Engineer: An arginine flanked by glutamates stands out on a helix of our target, spermidine synthase from Flavobacteriaceae. The binder is an antibody Fv.

Target: MGFILIMSTIYKHTEAHIYSHKFWTDCTEPQELRETFERFLTEVDFTIVLFNEHHFTEQGYTCFWLLGESHLAIHTFPESSKSYVELSSCNKAKRDLFVLKVNAQKNISIA

Starting design: VH: QVQLVQSGAEVKKPGASVKVSCKAFGYDFTDYNIHWVRQAPGQGLEWVGWIMPVADYTRYAQKFQGRVTMTRDTSISTAYMELSRLRSDDTAVYYCARGGFFFRRNDYSWGQGTMVTVSS VL: DIQMTQSPSSVSASVGDRVTIACQASQYIRNYFNWYQQRPGKAPQLLIYKATSLQSGVPSRFSGSGSGTDFTLTINSLQPEDFATYYCQQYQNAKWTFGGGTKLEIK

This is the structural model for those sequences.
């Protein structure tokens, strides 16, 4: 009983905490999505390590940014006129700033 | 049209403080970070820091830590940079600047600059 | 901090010449990189963004190339109005850093 509690307390100092933000947007244009979210990432002070993208044969687009301690992914669904965005980060402050950036952007619709 | 308009030139003595303003026009002020960059006479561009107006969040170059404070008033779309304990080597033109955006991706903008002269 | 090493520090050339200015980043920055032109007494003006994209209203004699750590600004057929100082800049994150500048003087 007490040993488990002590171990839990110790591991709180060393546990990785993942902070995420996931939402839908009504933009499906790959270039617009890439440029908008890339700006948000650099303005929130994420460092972009790698960027990769793929256009699917039928339709749809996926891209992701590998960040220093995080990633951002976007998946478009043109058939449904929406796209899914996910940020996952070990840095709570930067995740929270990203949320503020997204919510302040007047041309982004969040579902 | 994106425009950044800065306050007028200042002459200060060593040990004083200066507060430079930067008023934004032609875009939603909270959508973009504002950077401050200075240029001593005959010298290159030196980044001072930035402010994120939506969050009132700042980052400063290490050289200016403890002497610079960046603030904003979103109700009048204005950013401020205050530099304290001025020295003669703080004599420079101070610029505010904004980066580009996707719909107006070529719309980088710099203020006209504010000359701050520090002399005894 | 990302250091931007710009060369040469000055160059003297004639109207019609081709001028090349180099900038090297101390670490990989992909294409998060700009070129600016600054005329005496004026604020810097964006020439090239994202390493290779020409800013609206900038003459086509200006071009940018490079990716990663090594970047180049080229001015083809130099004109009298190109007499200015040029700066490179990185923005891989929110912290901007600038090269030392290149002063272009017309012979």

Analyst: That is Arg39. Target residues go unprefixed, while H: and L: mark the binder's heavy and light chains, each numbered sequentially. All structures and outcomes here are computed, not measured.

Engineer: Would H:Y32K, in CDR-H1, make a stronger or weaker binder?

Analyst: Weaker, by prediction. H:Tyr32 rests against Arg39, while the lysine variant cannot be placed reliably. A positive charge beside that arginine may be unwelcome. The starting design remains our reference, the best so far.

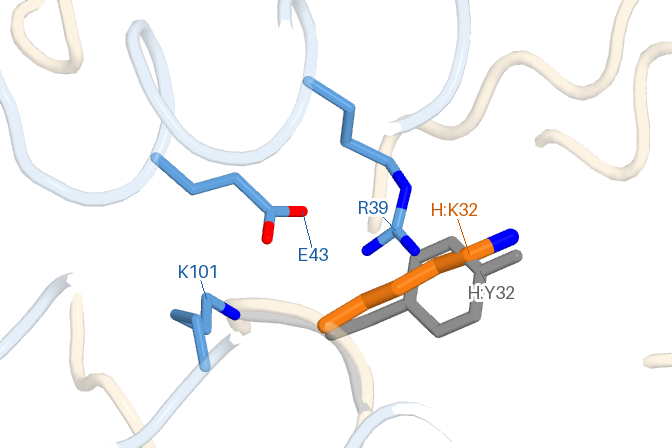
H:Y32K with Arg39, Glu43 and Lys101, showing the old side chain in gray, the new in orange and target residues in blue. Here and below, any dashes link polar atoms that lie close in one sampled model; only those that persist from model to model count as bonds in the text.

Engineer: Is it true that H:Y57K, in CDR-H2, leaves binding unaffected?

Analyst: No, predicted binding rises, and this becomes the reference. The tyrosine lies against Leu97, which the lysine only grazes, so these contacts don't explain the gain.

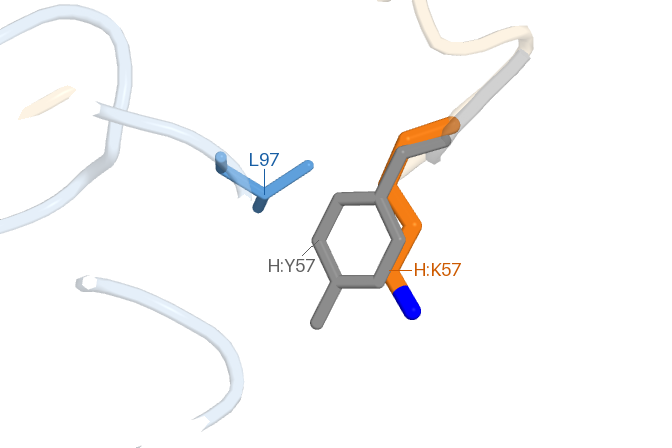
H:Y57K with the target's Leu97.

Engineer: Up, down or flat after H:F102L in CDR-H3 with L:Q55K in CDR-L2?

Analyst: Flat in the model, so neither is kept. H:Phe102 has no steady partner in this reference. The leucine meets Glu35 and Thr36, but neighboring H:Phe101 loses Glu35, perhaps an even trade. Neither side chain at L:55 engages the target consistently.

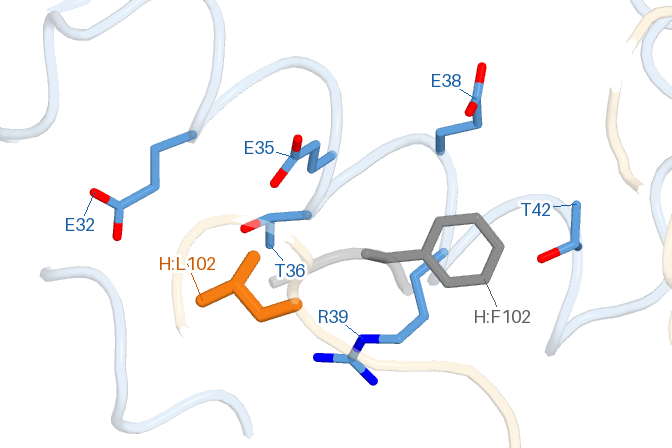
H:F102L with target residues including Glu35 and Thr36.

Engineer: Stronger or weaker with H:R59H in CDR-H2 and H:R104Y in CDR-H3?

Analyst: Weaker, as computed, and both are dropped. H:Arg59 forms a salt bridge with Asp45, and H:Arg104 another with Glu32. Histidine holds no lasting contact, and tyrosine merely brushes Glu32. Losing positive charge opposite these acids probably hurts, though this round cannot apportion the cost.

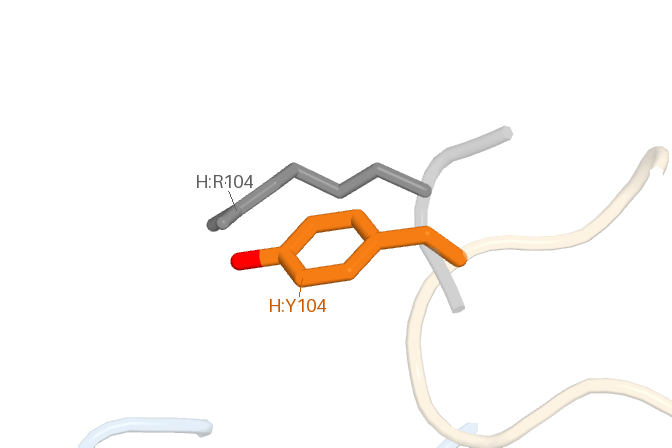
H:R104Y, with the old binder laid onto the new pose and no target residue near enough to draw.

Engineer: Does H:G99E, in CDR-H3, leave binding unchanged?

Analyst: No, it is expected to rise, and the substitution joins the reference. Glycine hardly reaches Glu43, whereas glutamate forms a salt bridge with Arg39, despite lying near Glu43's like charge.

The pose also shifts. H:Asn33 gains a hydrogen bond to Glu43, and H:Trp50 settles against that residue. The H:Asp31 backbone trades bonds with Arg39 and Lys101 for one with Gln105, and H:Tyr32 leaves Arg39. The gain may reflect both the charge pair and this rearrangement.

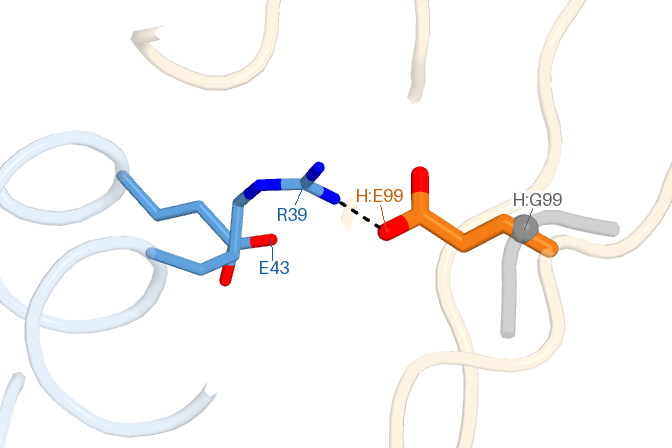
H:G99E with Arg39 and Glu43, the old binder laid onto the new pose.

Engineer: Binding after L:R30S, in CDR-L1: up, down or flat?

Analyst: Predicted flat, so the arginine stays. It presses against Arg34, positive beside positive, while serine just skims Gln31. Any relief from repulsion may be offset by lost contact, since L:Tyr32 also gives up its hydrogen bond and packing with Glu38.

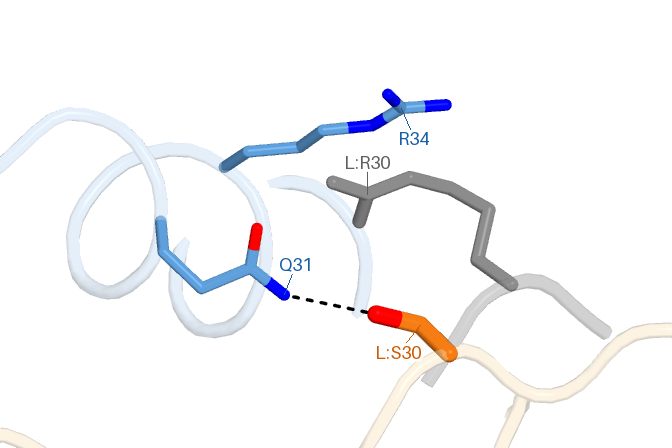
L:R30S with Gln31 and Arg34.

Engineer: Would you call H:F102Y stronger or weaker?

Analyst: Neither; it is modelled as comparable and isn't adopted. Phenylalanine here leans on Gln105. Tyrosine also lies against Arg39, Phe40, Glu43 and Lys101, hydrogen bonding to the last two, while H:Phe101 loses Thr36. A hydroxyl must shed water to make such bonds, which may cancel their benefit.

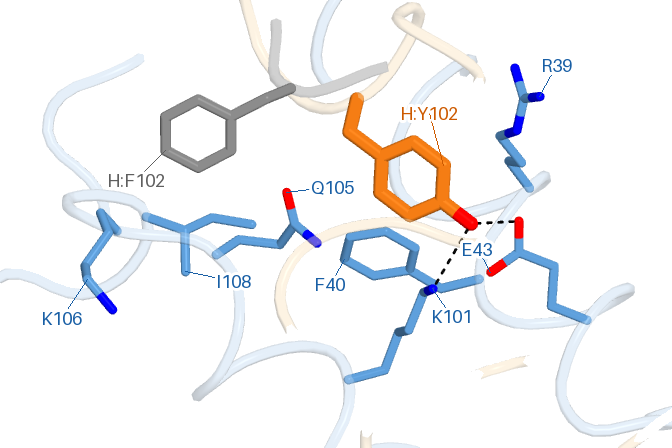
H:F102Y with target residues including Arg39, Phe40, Glu43, Lys101 and Gln105.

Engineer: Is binding unaffected by H:T30S, in CDR-H1?

Analyst: Yes, essentially, in the prediction. Both small hydroxyl side chains make only glancing contact with Ala104, so threonine's methyl seems unimportant. H:Phe103 loses its packing with Phe37, and L:Tyr32 with Glu38, at no evident cost. The reference stands.

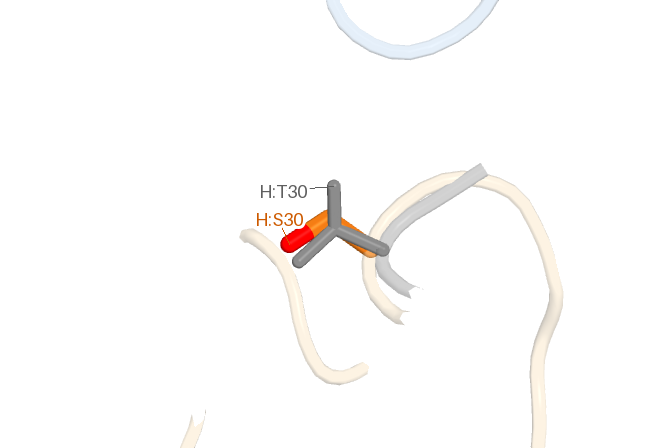
H:T30S, with no target residue close enough to draw.

Engineer: Up, down or flat for H:R105K in CDR-H3 plus L:A94D in CDR-L3?

Analyst: Computed binding is flat, and neither carries forward. Neither side chain at H:105 has a stable target contact. L:Ala94 lightly touches Arg39, Thr42 and Glu43, while aspartate sits against Glu43. Elsewhere H:Glu99 gains a salt bridge with Lys101 and H:Phe102 meets Arg39, but H:Phe101 leaves Thr36 and Arg39, and L:Tyr32 loses its bond to Glu38. These changes plausibly balance.

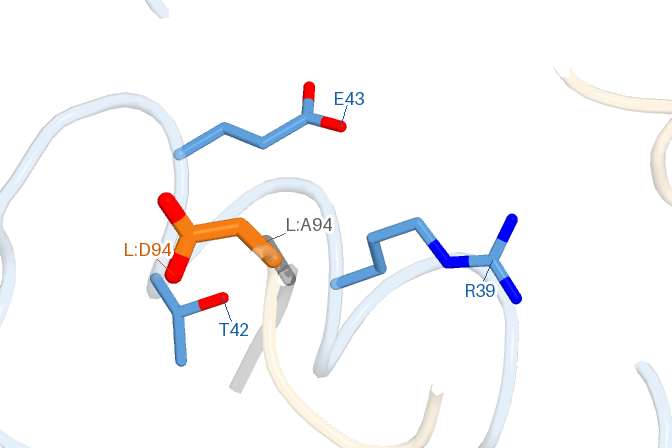
L:A94D with Arg39, Thr42 and Glu43.

Engineer: Do H:F101L and H:R105F, both in CDR-H3, make it stronger or weaker?

Analyst: Neither, by prediction, so the reference holds. H:Phe101 covers Thr36 and Arg39, while leucine covers Arg39, Phe40 and Gln105. The new H:Phe105 reaches Glu32, Glu35 and Arg39, where arginine has no firm hold. H:Asp31 gains a salt bridge with Lys106 and H:Phe102 meets Thr36, but packing disappears between L:Tyr32 and Glu38 and between L:Asn93 and Thr42. Heavy-chain gains may come at the light chain's expense.

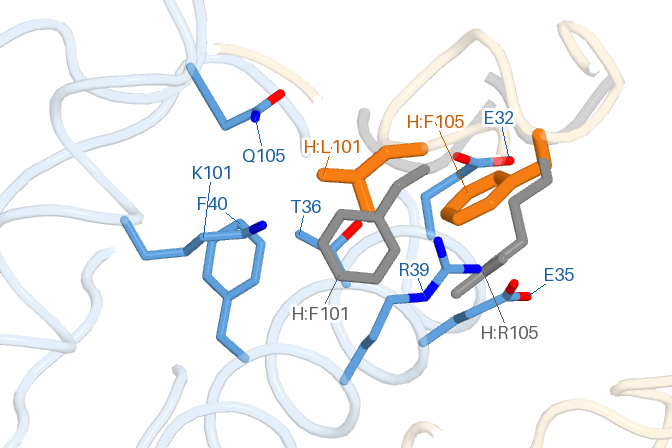
H:F101L and H:R105F with target residues including Glu32, Glu35, Arg39, Phe40 and Gln105.

Engineer: Would H:K57H leave binding as it is?

Analyst: Yes, expected binding is about the same, and lysine stays. In the current pose it lies along Val44 and Leu97 and pairs with Asp45. Histidine keeps Leu97 and hydrogen bonds to Asp45 and the Glu43 backbone, while H:Asp31 gains a salt bridge with Lys106. Either residue can partner Asp45, which may be their advantage over the original tyrosine.

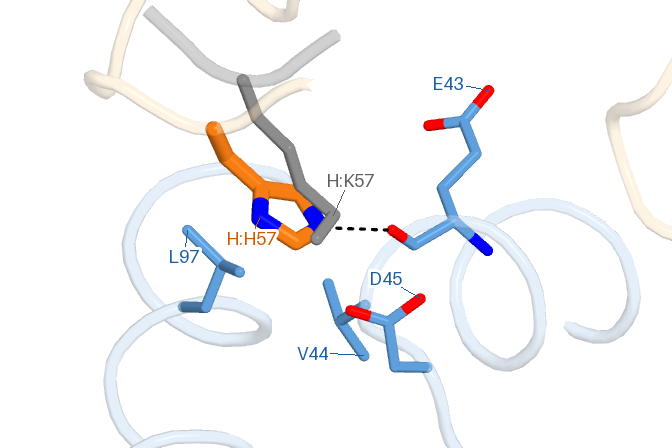
H:K57H with Glu43, Val44, Asp45 and Leu97.

Engineer: Up, down or flat with H:W50T in CDR-H2 and H:F103Y in CDR-H3?

Analyst: Far down in the model, and both are discarded. Threonine loses the tryptophan's broad contact with Glu43. H:Phe103 occupies a largely hydrophobic patch of Cys27, Leu33, Thr36, Phe37 and Ile108. Tyrosine retains only Cys27 and Ile108 of these, adding Glu32 and a hydrogen bond to Thr25. H:Met52 also leaves Lys101, and H:Phe101 leaves Thr36 and Arg39. The missing indole, a hydroxyl ill suited to that patch, or both could be responsible.

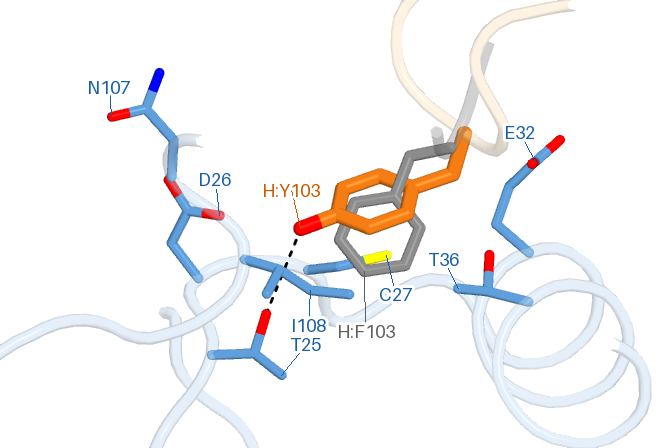
H:F103Y with target residues including Thr25, Cys27, Glu32 and Ile108.

Engineer: Stronger or weaker after H:D31S in CDR-H1 with L:Q92M in CDR-L3?

Analyst: Stronger, as predicted, and the pair enters the reference. Serine preserves the backbone bond to Gln105 and adds a hydrogen bond to the Ala104 backbone; unlike aspartate, its side chain is a ready donor. Methionine grazes Glu38, where glutamine has no settled contact. H:Glu99 gains a salt bridge with Lys101, H:Phe102 takes over Thr36 and Arg39 from H:Phe101, and L:Tyr32 loses packing with Glu38. This round cannot credit either substitution alone.

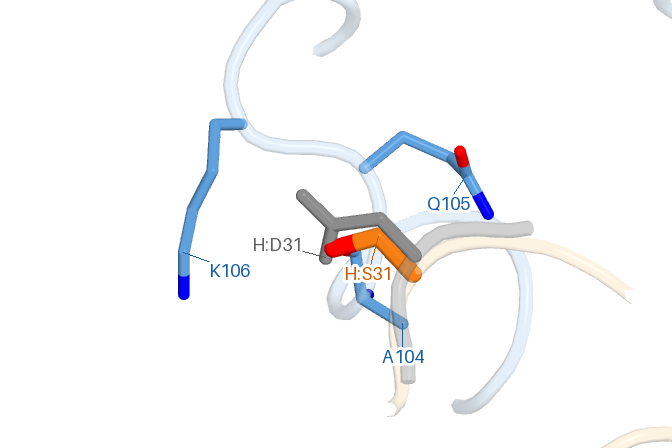
H:D31S with Ala104, Gln105 and Lys106.

Engineer: On this reference, is binding unaffected by H:Y32K?

Analyst: Yes, essentially, as computed, and it isn't kept. Tyrosine now only skirts Gln105 and Asn107. Lysine hydrogen bonds to Gln105, while H:Ser31 loses its bond to Ala104. The contrast with the first round probably arises because H:Tyr32 no longer rests on Arg39.

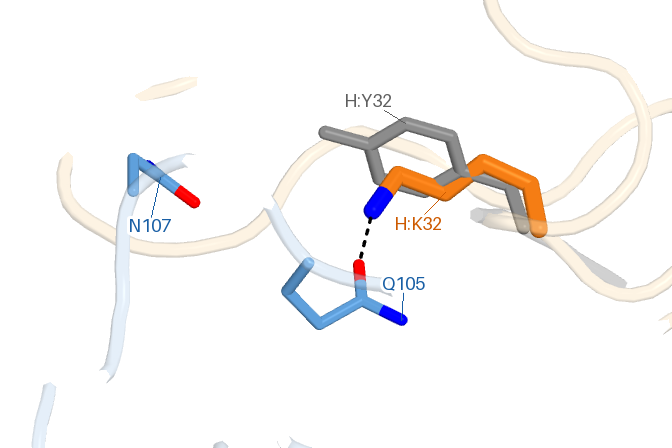
H:Y32K with Gln105 and Asn107.

Engineer: And H:F102Y on this reference: up, down or flat?

Analyst: Predicted flat, so phenylalanine stays. Both rings contact Thr36, Arg39, Phe40 and Gln105. Tyrosine hydrogen bonds to Glu43 and Lys101 and leans on the latter, but gives up Ile108 and a backbone bond to Asn107. L:Asn31 gains a bond to Glu35 as L:Tyr91 loses its hold there. The new bonds seem only to replace what is lost.

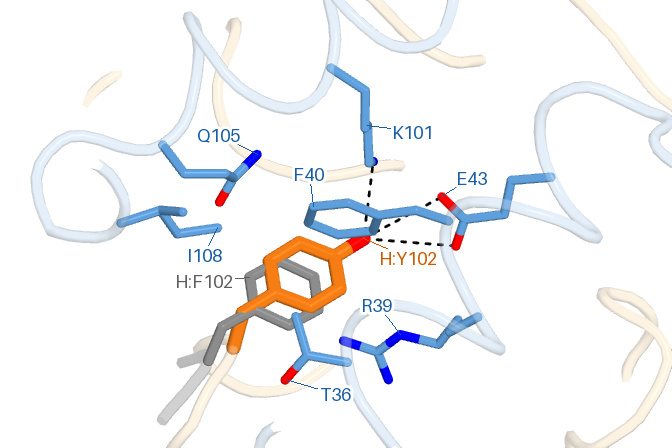
H:F102Y with target residues including Arg39, Phe40, Glu43, Lys101 and Ile108.

Engineer: Which design ranks highest overall?

Analyst: The one carrying H:D31S, H:Y57K, H:G99E and L:Q92M. It is predicted to bind far better than the start, with a confidently modelled interface.

Its sequence: VH: QVQLVQSGAEVKKPGASVKVSCKAFGYDFTSYNIHWVRQAPGQGLEWVGWIMPVADKTRYAQKFQGRVTMTRDTSISTAYMELSRLRSDDTAVYYCAREGFFFRRNDYSWGQGTMVTVSS VL: DIQMTQSPSSVSASVGDRVTIACQASQYIRNYFNWYQQRPGKAPQLLIYKATSLQSGVPSRFSGSGSGTDFTLTINSLQPEDFATYYCQQYMNAKWTFGGGTKLEIK

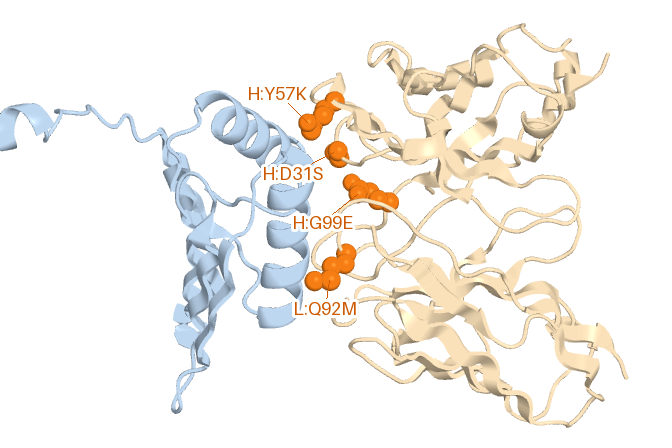
The whole final complex, with the target pale blue, the binder pale orange and side chains that differ from the start as orange spheres.

Engineer: What does this target want from a binder?

Analyst: The predictions favor matched charges around an aromatic core. Glutamate at H:99 pairs with Arg39 and Lys101. H:Arg59 and H:Lys57 meet Asp45, with histidine comparable at H:57, and L:Lys50 meets Glu32 and Glu35. H:Phe103 covers the hydrophobic patch around Leu33, Phe37 and Ile108, H:Trp50 lies against Glu43, and H:102 accepts phenylalanine or tyrosine. Serine at H:31, bonding to Ala104, is favored together with methionine at L:92.

They disfavor replacing H:Trp50 and H:Phe103 together with more polar residues, removing the arginines at H:59 and H:104 together, and placing lysine at H:32 when that position faces Arg39. Extra contacts alone often leave predicted binding flat, so weigh each against what its neighbors give up.